# Mutations in a minibinder against an L,D-transpeptidase family protein

The target was an L,D-transpeptidase family protein from Actinomycetes, possibly a single domain of it.

Target sequence: MVTGDDISSPTSRVVMYQRDSAGWHAGPTWAAHNALRGWSAKHREGDLHSPMGVFTLTDAGGLKANPDTKLPYNQSSLFTIGGKGFEGEPLAGSFDYVVAIDYNRKTGVSPLDNTRPQGDAAGGGIWFHVDHGGPTHGCVSLKAENMKQLLQALDPARHPVVAMGDASFLQH

Starting binder sequence: QSSFARKIARFFKALARYLRKNKLKKPGLVIIFQDEDFDDDEFDEFLDLFDGEEDEDDFDSELFLRFLRREDFEELLR

Folding the sequences together gives this model.
Amino acid sequence: MVTGDDISSPTSRVVMYQRDSAGWHAGPTWAAHNALRGWSAKHREGDLHSPMGVFTLTDAGGLKANPDTKLPYNQSSLFTIGGKGFEGEPLAGSFDYVVAIDYNRKTGVSPLDNTRPQGDAAGGGIWFHVDHGGPTHGCVSLKAENMKQLLQALDPARHPVVAMGDASFLQH
Amino acid sequence: QSSFARKIARFFKALARYLRKNKLKKPGLVIIFQDEDFDDDEFDEFLDLFDGEEDEDDFDSELFLRFLRREDFEELLR
């Protein structure tokens, strides 16, 4: 055994903390997949790492109708995906529900917008989306019911932010 | 970045110190925060205890856990 699983693990845990009158409270913990090779503080197009950092969540969309999110929601047939993932699993349905993670993207527009303010080499299109049963290329995937719960909970008036990564969170 | 996003970045650094001190090698953690009021004195006081500290002798793991309600946080780390 040469390395620990956390260096290149494609599995992660997702939780939402929301503030009420009694303080900060966690919701349920959801199992998730991330990119095949784990996490990177310096994500690049095609590196098969999910980007580490802190990003706002501002725009949503999907193949399916708005599941009662307060985020701007772009329903579009362009959220169609085919083919197979890294473990041979079908990818169809993965983009039924999407929340864009604001990594190297223009905010205030559909997740489908491919503007890359930091350039194409840094990659982009990093989303929460529906789980297909295996590692992603950079996104964070959740079971469909959990994606709907996430979309129903997010509220732009509450300034949603995601902090994500592994134990190497520090950028030194 | 918003003021709230900067506060969450400070929290994320404190979390990383907690994981290192306690030798926890978790796979990815994805933590979503939302709060309509980012003028939160209690959260600011918590972050100040762990932000920009010149004294690195003793990161107080128990104090860190108080803010996140230990039970919820331990479930996240399982």

All structures and effects on binding described here were predicted by computation, not measured in a laboratory.

## A5S and I32T

The first design changed binder A5, which rested on target V161 from the first helix, and I32, a strand residue lying against target M16, L57, F128 and V162. It greatly underperformed the starting design in silico, so that design remained the reference, the best so far and the basis for further mutations. No reliable bound arrangement emerged. A threonine hydroxyl in a hydrophobic pocket was a plausible cause, although A5S may have contributed.

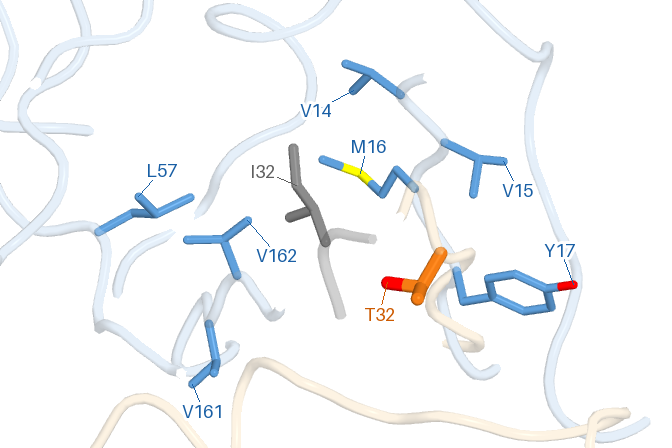
I32T, laid onto the earlier design's pose, near target M16, L57 and V162, with the old side chain gray, the new one orange and target residues blue. Throughout, dashed lines are the polar contacts of just the one model drawn; the text goes by what most predictions agree on, which may be fewer bonds.

## F4L, F12Y and G28D

In the binder's first helix, F4 touched target W24 and V161, and F12 touched target A163, M164 and F169. Binder G28, in the strand, formed a backbone hydrogen bond with target R13. Mutating them together gave a far poorer predicted binder, which could not be placed with confidence. Lost aromatic surface, a buried hydroxyl or crowding at the glycine site could each have been responsible.

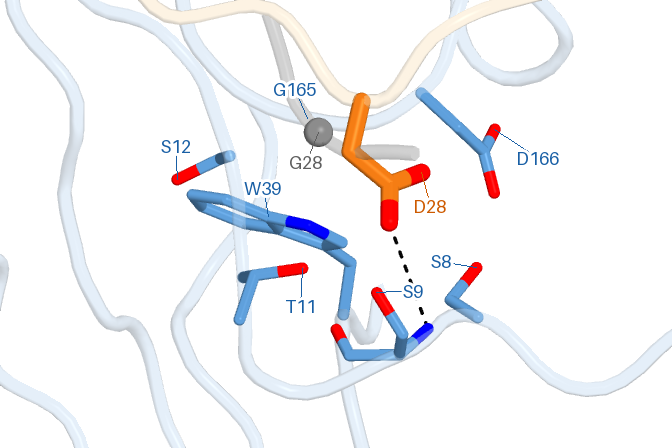
G28D near target T11, S12, W39 and D166.

## I31L, D72A and F73Q

Binder I31 lay against target V15 and Y17 and hydrogen-bonded through its backbone to target A163. Binder D72, in a loop, contacted target A26, while F73, in the fourth helix, grazed target Y17. The combination was expected to reduce affinity sharply. Its binding mode was uncertain, leaving no contacts to interpret, though replacing an aromatic ring with polar glutamine may have loosened the binder's own packing.

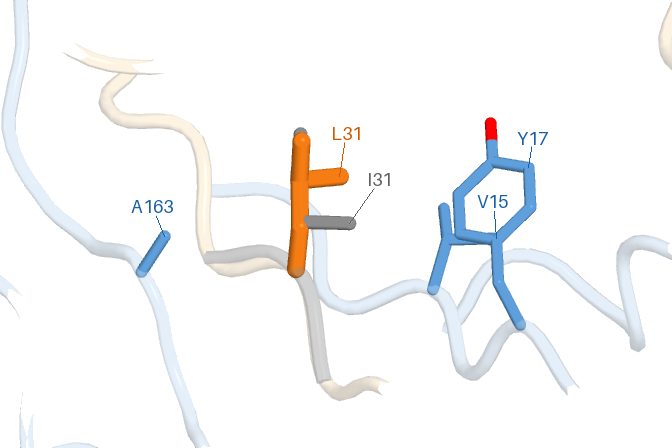
I31L beside target V15, Y17 and A163.

## A9P, R20Q and Q34F

Binder A9 and R20, both in the first helix, only brushed target V54 and L170, respectively. Binder Q34, in the strand, hydrogen-bonded to target Q18 and the backbones of target Y17, A153 and D155. This design fell far short of the reference in silico and yielded no trustworthy complex. Proline disrupts helices, and phenylalanine cannot reproduce an amide's hydrogen bonds, so there were at least two possible explanations.

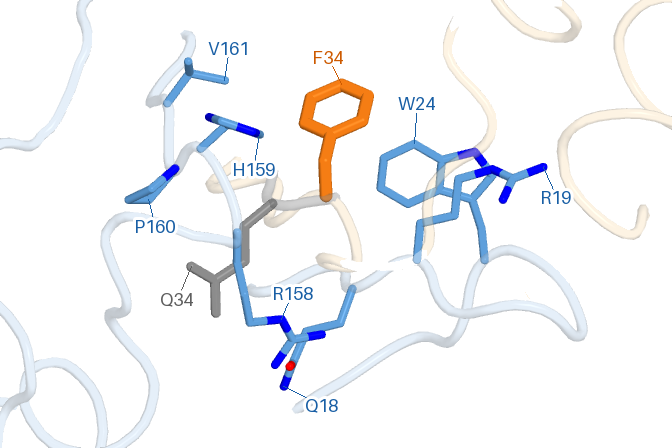
Q34F among target Q18, R158, H159 and P160.

## A16I, F38E and R78E

Binder A16, in the first helix, touched target L170, and the loop residue F38 touched target H159. The binder's terminal R78 made a backbone-mediated hydrogen bond with target R13. These mutations were expected to enhance affinity, and the design became the reference. I16 and E38 kept their predecessors' partners, whereas E78 had no persistent one. Extra hydrophobic surface at position 16, or less positive charge near target R13, may have helped, but no mutation could be credited individually.

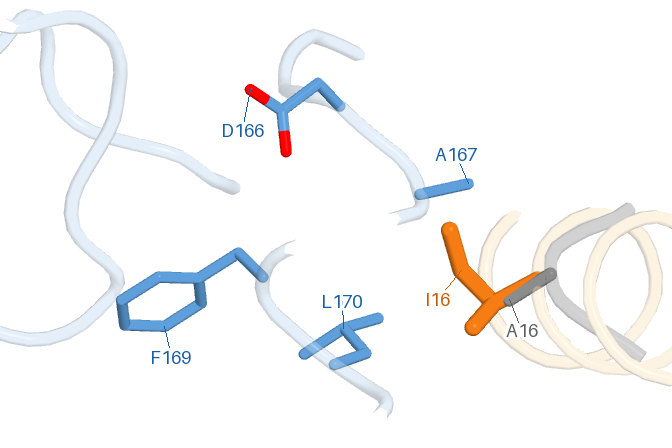
A16I near target A167, F169 and L170.

## Q1M

The binder's first residue, Q1, made only glancing contact with target V54. Methionine there left predicted binding essentially unchanged and was not kept. Its contact was equally faint, suggesting that this end of the chain contributed little.

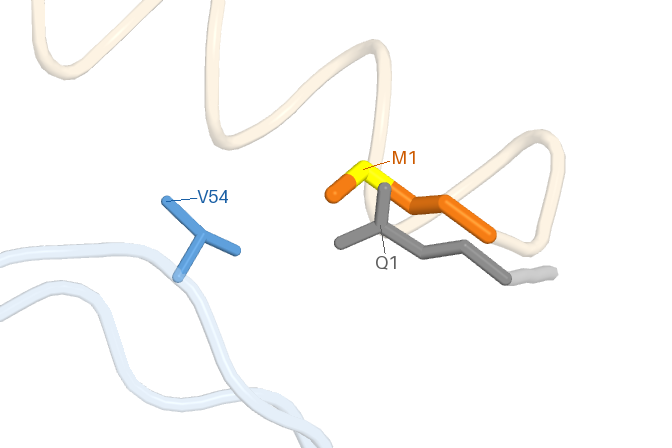
Q1M near target V54.

## I8M, F12Y and I32R

Binder I8 and F12 covered target V54 from the first helix, with I8 also reaching target V161 and F12 reaching target A163 and M164. Binder I32 occupied the pocket lined by target M16, L57, F128 and V162. The design was a much poorer predicted binder, with no dependable placement on the target. Burying arginine there would probably be costly, in keeping with the result for I32T. However, F12Y had now also appeared in two such designs.

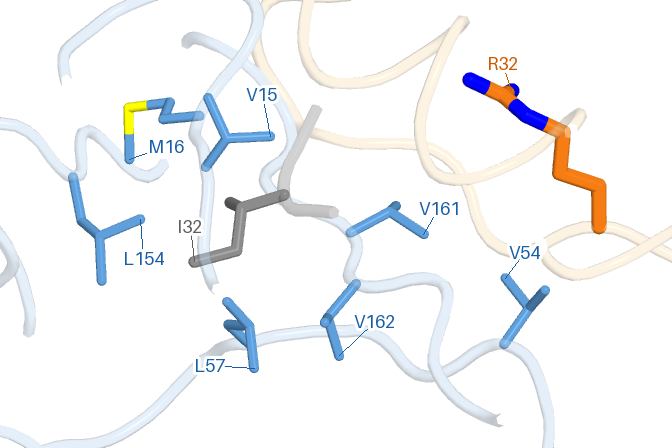
I32R, laid onto the earlier design's pose, near target M16, L57 and V162.

## D72G

Binder D72 sat against target A26, in the loop preceding the fourth helix. With glycine in its place, the design outperformed the reference in silico and replaced it. G72 itself only skimmed target Y17, but binder L76 gained a backbone-mediated hydrogen bond with target R13, and binder I32 reached target V14. Binder A5 and I31 lost some packing. Glycine's conformational freedom may have let the neighboring helix settle more favorably.

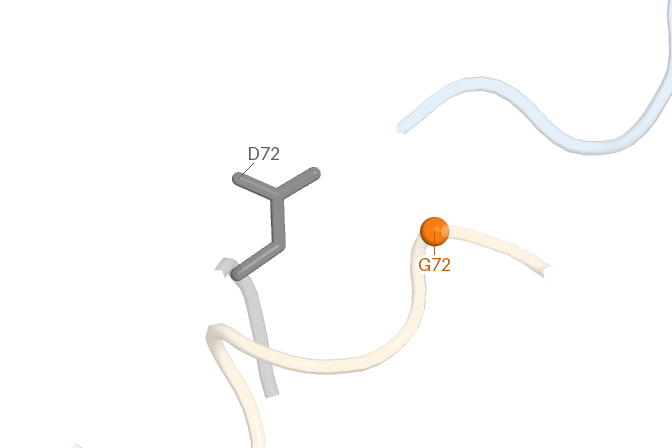
D72G, with the old binder laid onto the new pose and no target residue close enough to be drawn.

## L24M, G28L and F73V

Binder L24, in a loop, had no lasting partner on the target. Binder G28 formed backbone hydrogen bonds with target T11 and R13, and binder F73 now leaned on target Y17 and W24. Together, the mutations were expected to hurt binding severely. V73 retained both partners and M24 grazed target M1, but L28 lost the glycine's hydrogen bonds and pressed against target W39, G165 and D166. As with G28D, a side chain here may have obstructed strand pairing, though neither mutation was tested alone.

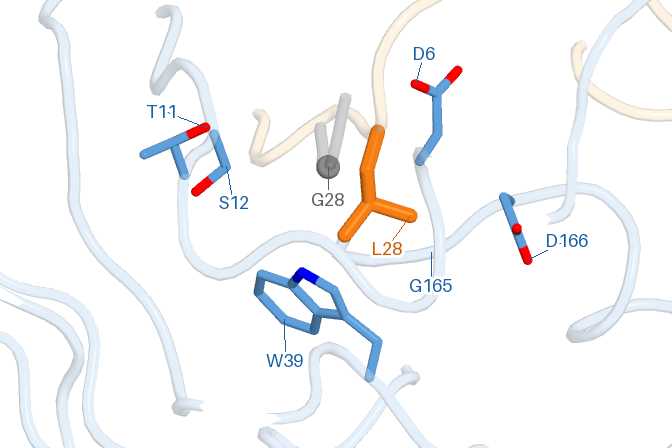
G28L among target T11, W39, G165 and D166.

## V30Q

Binder V30, in the strand, nestled among target V14, W39, F128, V140 and M164, with its backbone bonded to target R13 and V15. Glutamine made the design a poorer predicted binder. Q30 preserved the backbone pairing and added hydrogen bonds to target S12 and R13, but lost target F128. The new bonds apparently did not repay the cost of placing an amide in a hydrophobic pocket.

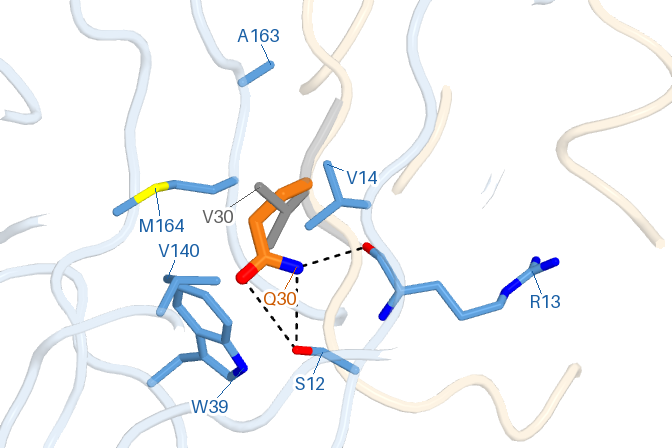
V30Q among target S12, V14, W39 and M164.

## I31L

Binder I31 touched target Y17 and paired through its backbone with target A163. Tested alone, leucine performed about as well as the reference in silico and was not adopted. It kept the backbone bond but lost the Y17 contact, which therefore seemed dispensable. This shifted suspicion for the earlier I31L, D72A and F73Q result toward the other mutations, particularly F73Q, since position 72 had accepted glycine.

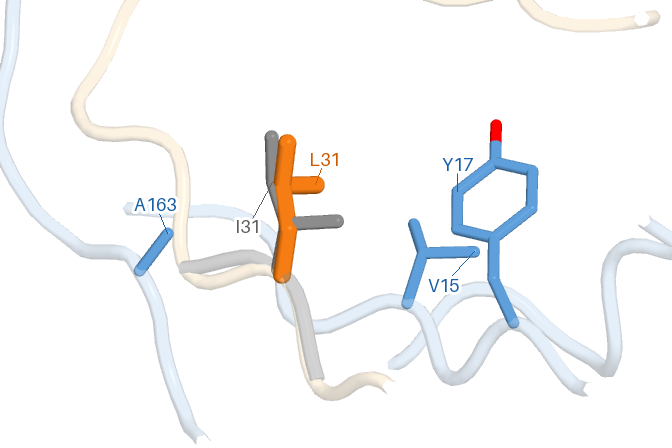
I31L next to target V15, Y17 and A163.

## A5I, V30F and Q34N

Binder A5 lay at the fringe of target V54 and V161, V30 filled the pocket by target W39, and Q34 hydrogen-bonded to target Q18, A153 and D155. A large reduction in affinity was predicted for this design. The binder moved on the target: I5 met target T56, F30 paired with target A163, and binder L29 took over the backbone bonds to target R13 and V15. N34 had only a backbone bond to target R158. The strand had apparently slipped out of register, perhaps because phenylalanine was too bulky or asparagine too short.

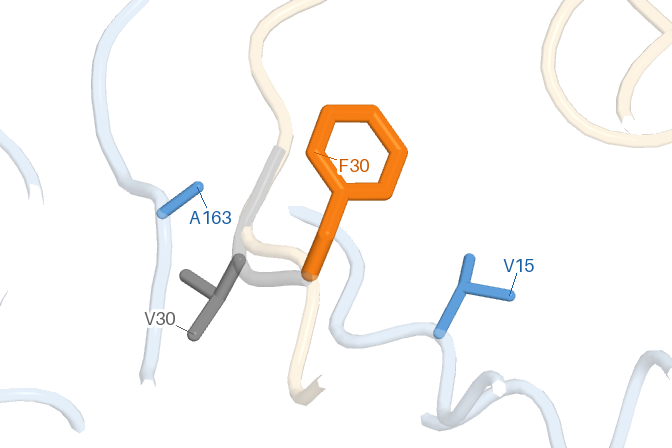
V30F near target V15 and A163, with the old binder laid onto the new pose.

## V30I and E75G

Binder V30 reached target F128 and the neighboring hydrophobic residues, while E75, in the fourth helix, touched and hydrogen-bonded to target Y17. The pair was expected neither to help nor to hurt, and the reference stood. I30 kept all the valine's contacts and added target S12, whereas G75 gave up the hydrogen bond. The pocket seemed to accept another beta-branched hydrophobic residue, although opposing effects could have cancelled.

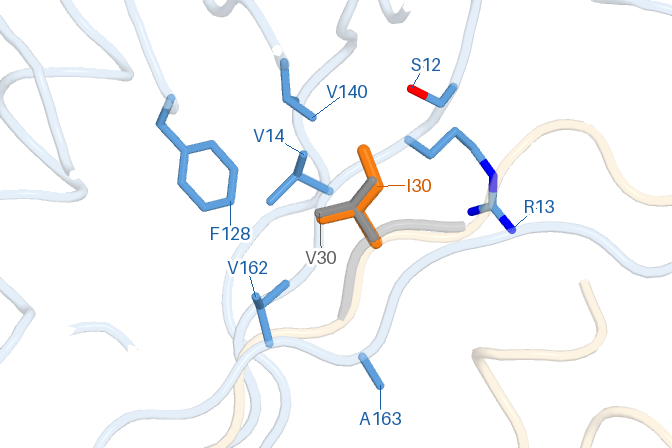
V30I among target S12, V14, F128 and V140.

## V30M

Methionine was next placed at binder position 30, where valine contacted target V14, W39, F128, V140 and M164. The design underperformed in silico. Like glutamine, M30 kept the backbone pairing and reached target V162 but lost target F128. Hydrophobicity alone was apparently insufficient, and a compact, branched shape seemed to matter too.

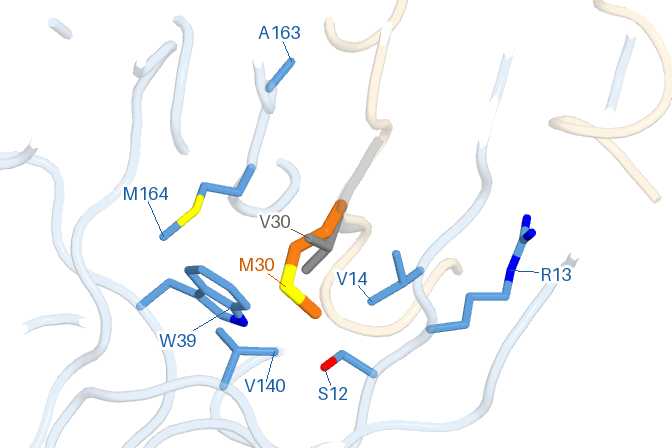
V30M among target V14, W39, V140 and M164.

## E36M

Binder E36, in the loop after the strand, formed a salt bridge with target R158. Predicted affinity was similar with methionine, so the mutation was not carried forward. M36 lay against target D20 and R158, suggesting that the salt bridge was worth little or that packing made up for it.

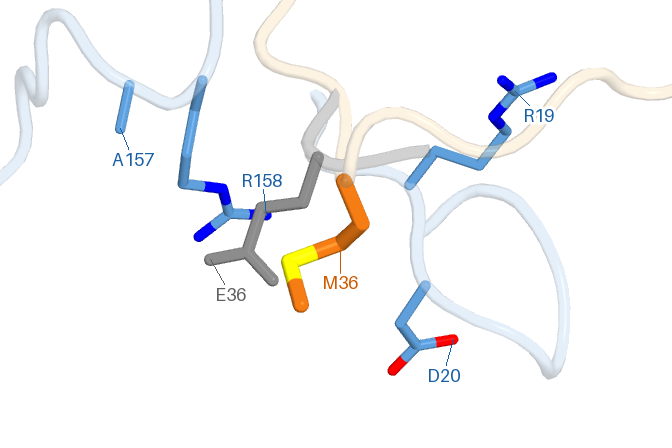
E36M near target D20 and R158.

## A9E, I32V and E36K

Binder A9 touched target V54, I32 sat among target V14, M16, L57, F128 and V162, and E36 paired with the charge of target R158. This design was on a par with the reference in silico and was set aside. E9 still met target V54, while K36 exchanged the salt bridge for contact with target D20 and a backbone bond to target R19. V32 kept its strand pairing but, of the pocket residues, touched only target M16 and V162. Since similarly sized threonine had accompanied a large predicted loss, nonpolar character may have mattered more here than complete filling.

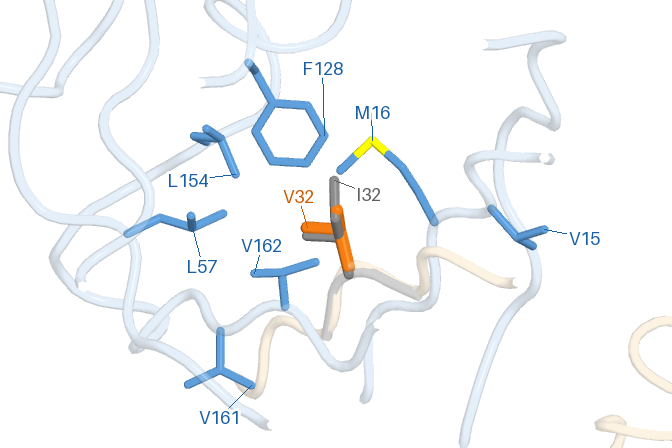
I32V near target M16, L57, F128 and V162.

## V30R

Arginine replaced binder V30 in the pocket bounded by target V14, W39, F128, V140 and M164. It was expected to reduce affinity drastically. The backbone bonds survived, but R30 lost target F128, and binder I32 no longer reached target L57. Burying a charge probably compounded the poor fit seen with the other long side chains.

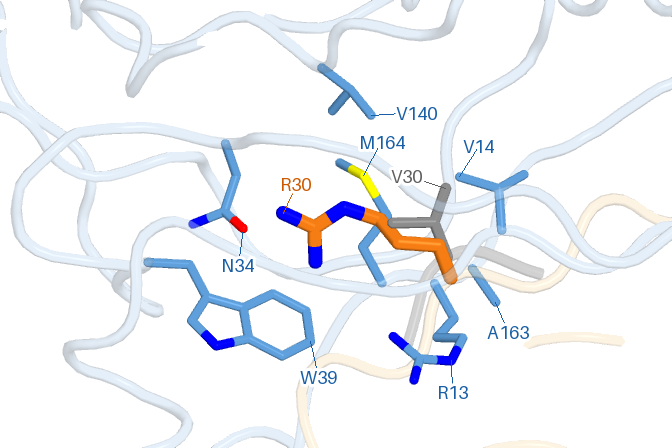
V30R among target V14, W39, V140 and M164.

## F46Y and E71M

Binder F46, in the second helix, had no consistent target contact, and E71, in the third, made only slight contact with target W24. The double mutant was a better predicted binder and became the reference. Y46 stayed clear of the target and M71 remained marginal, although binder D40 gained a hydrogen bond to target W24. The mutated residues' own contacts did not explain the gain.

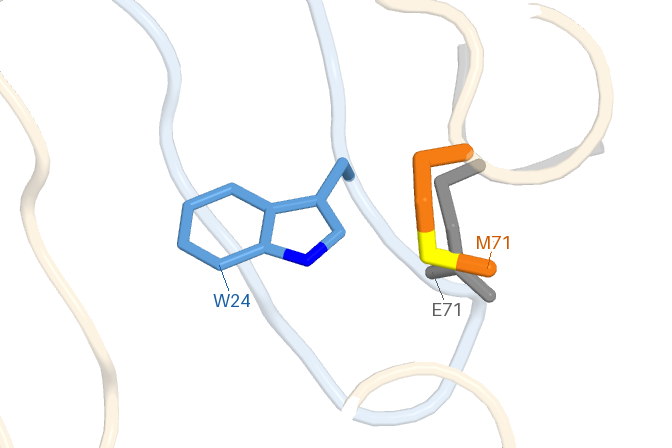
E71M near target W24.

## The resulting design

The best design overall carried A16I, F38E, F46Y, E71M, D72G and R78E. It far outperformed the starting design in silico, and its interface was predicted with confidence.

Final binder sequence: QSSFARKIARFFKALIRYLRKNKLKKPGLVIIFQDEDEDDDEFDEYLDLFDGEEDEDDFDSELFLRFLRRMGFEELLE

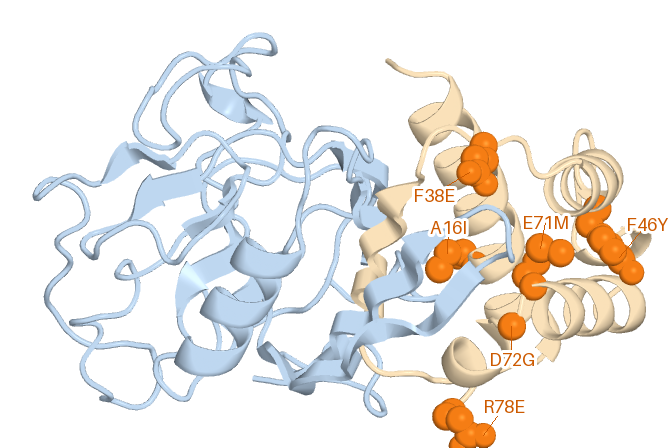
The final complex, with the target pale blue, the binder pale orange and the side chains that differ from the start shown as orange spheres.

## What the predictions favored for this target

The predictions favored a binder strand, residues 28 to 35, hydrogen-bonded between target T11 to R19 on one side and target R158 to G165 on the other. All the retained mutations lay outside this strand. The best-supported preference was at binder position 30, for valine or probably isoleucine, reaching target F128. Long, polar or charged side chains there were disfavored, and phenylalanine was suspect.

Evidence from combined mutations pointed to glycine at binder position 28, isoleucine or valine at 32, and glutamine at 34 for its hydrogen bonds to target Q18, A153 and D155. Side chains at 28, polar residues at 32 and replacement of Q34 appeared best avoided.

Around the strand, the favored design placed hydrophobic binder F4, I8, F12 and I16 along a target surface including W24, V54, V161, A163 and F169, with binder F33 and F73 against target Y17 and W24. Tyrosine at 12, proline at 9 and replacements for F73 occurred only in much poorer predicted binders, though never alone. Binder positions 1, 31 and 36 tolerated the residues tried, and glycine was preferred to aspartate in the loop at 72.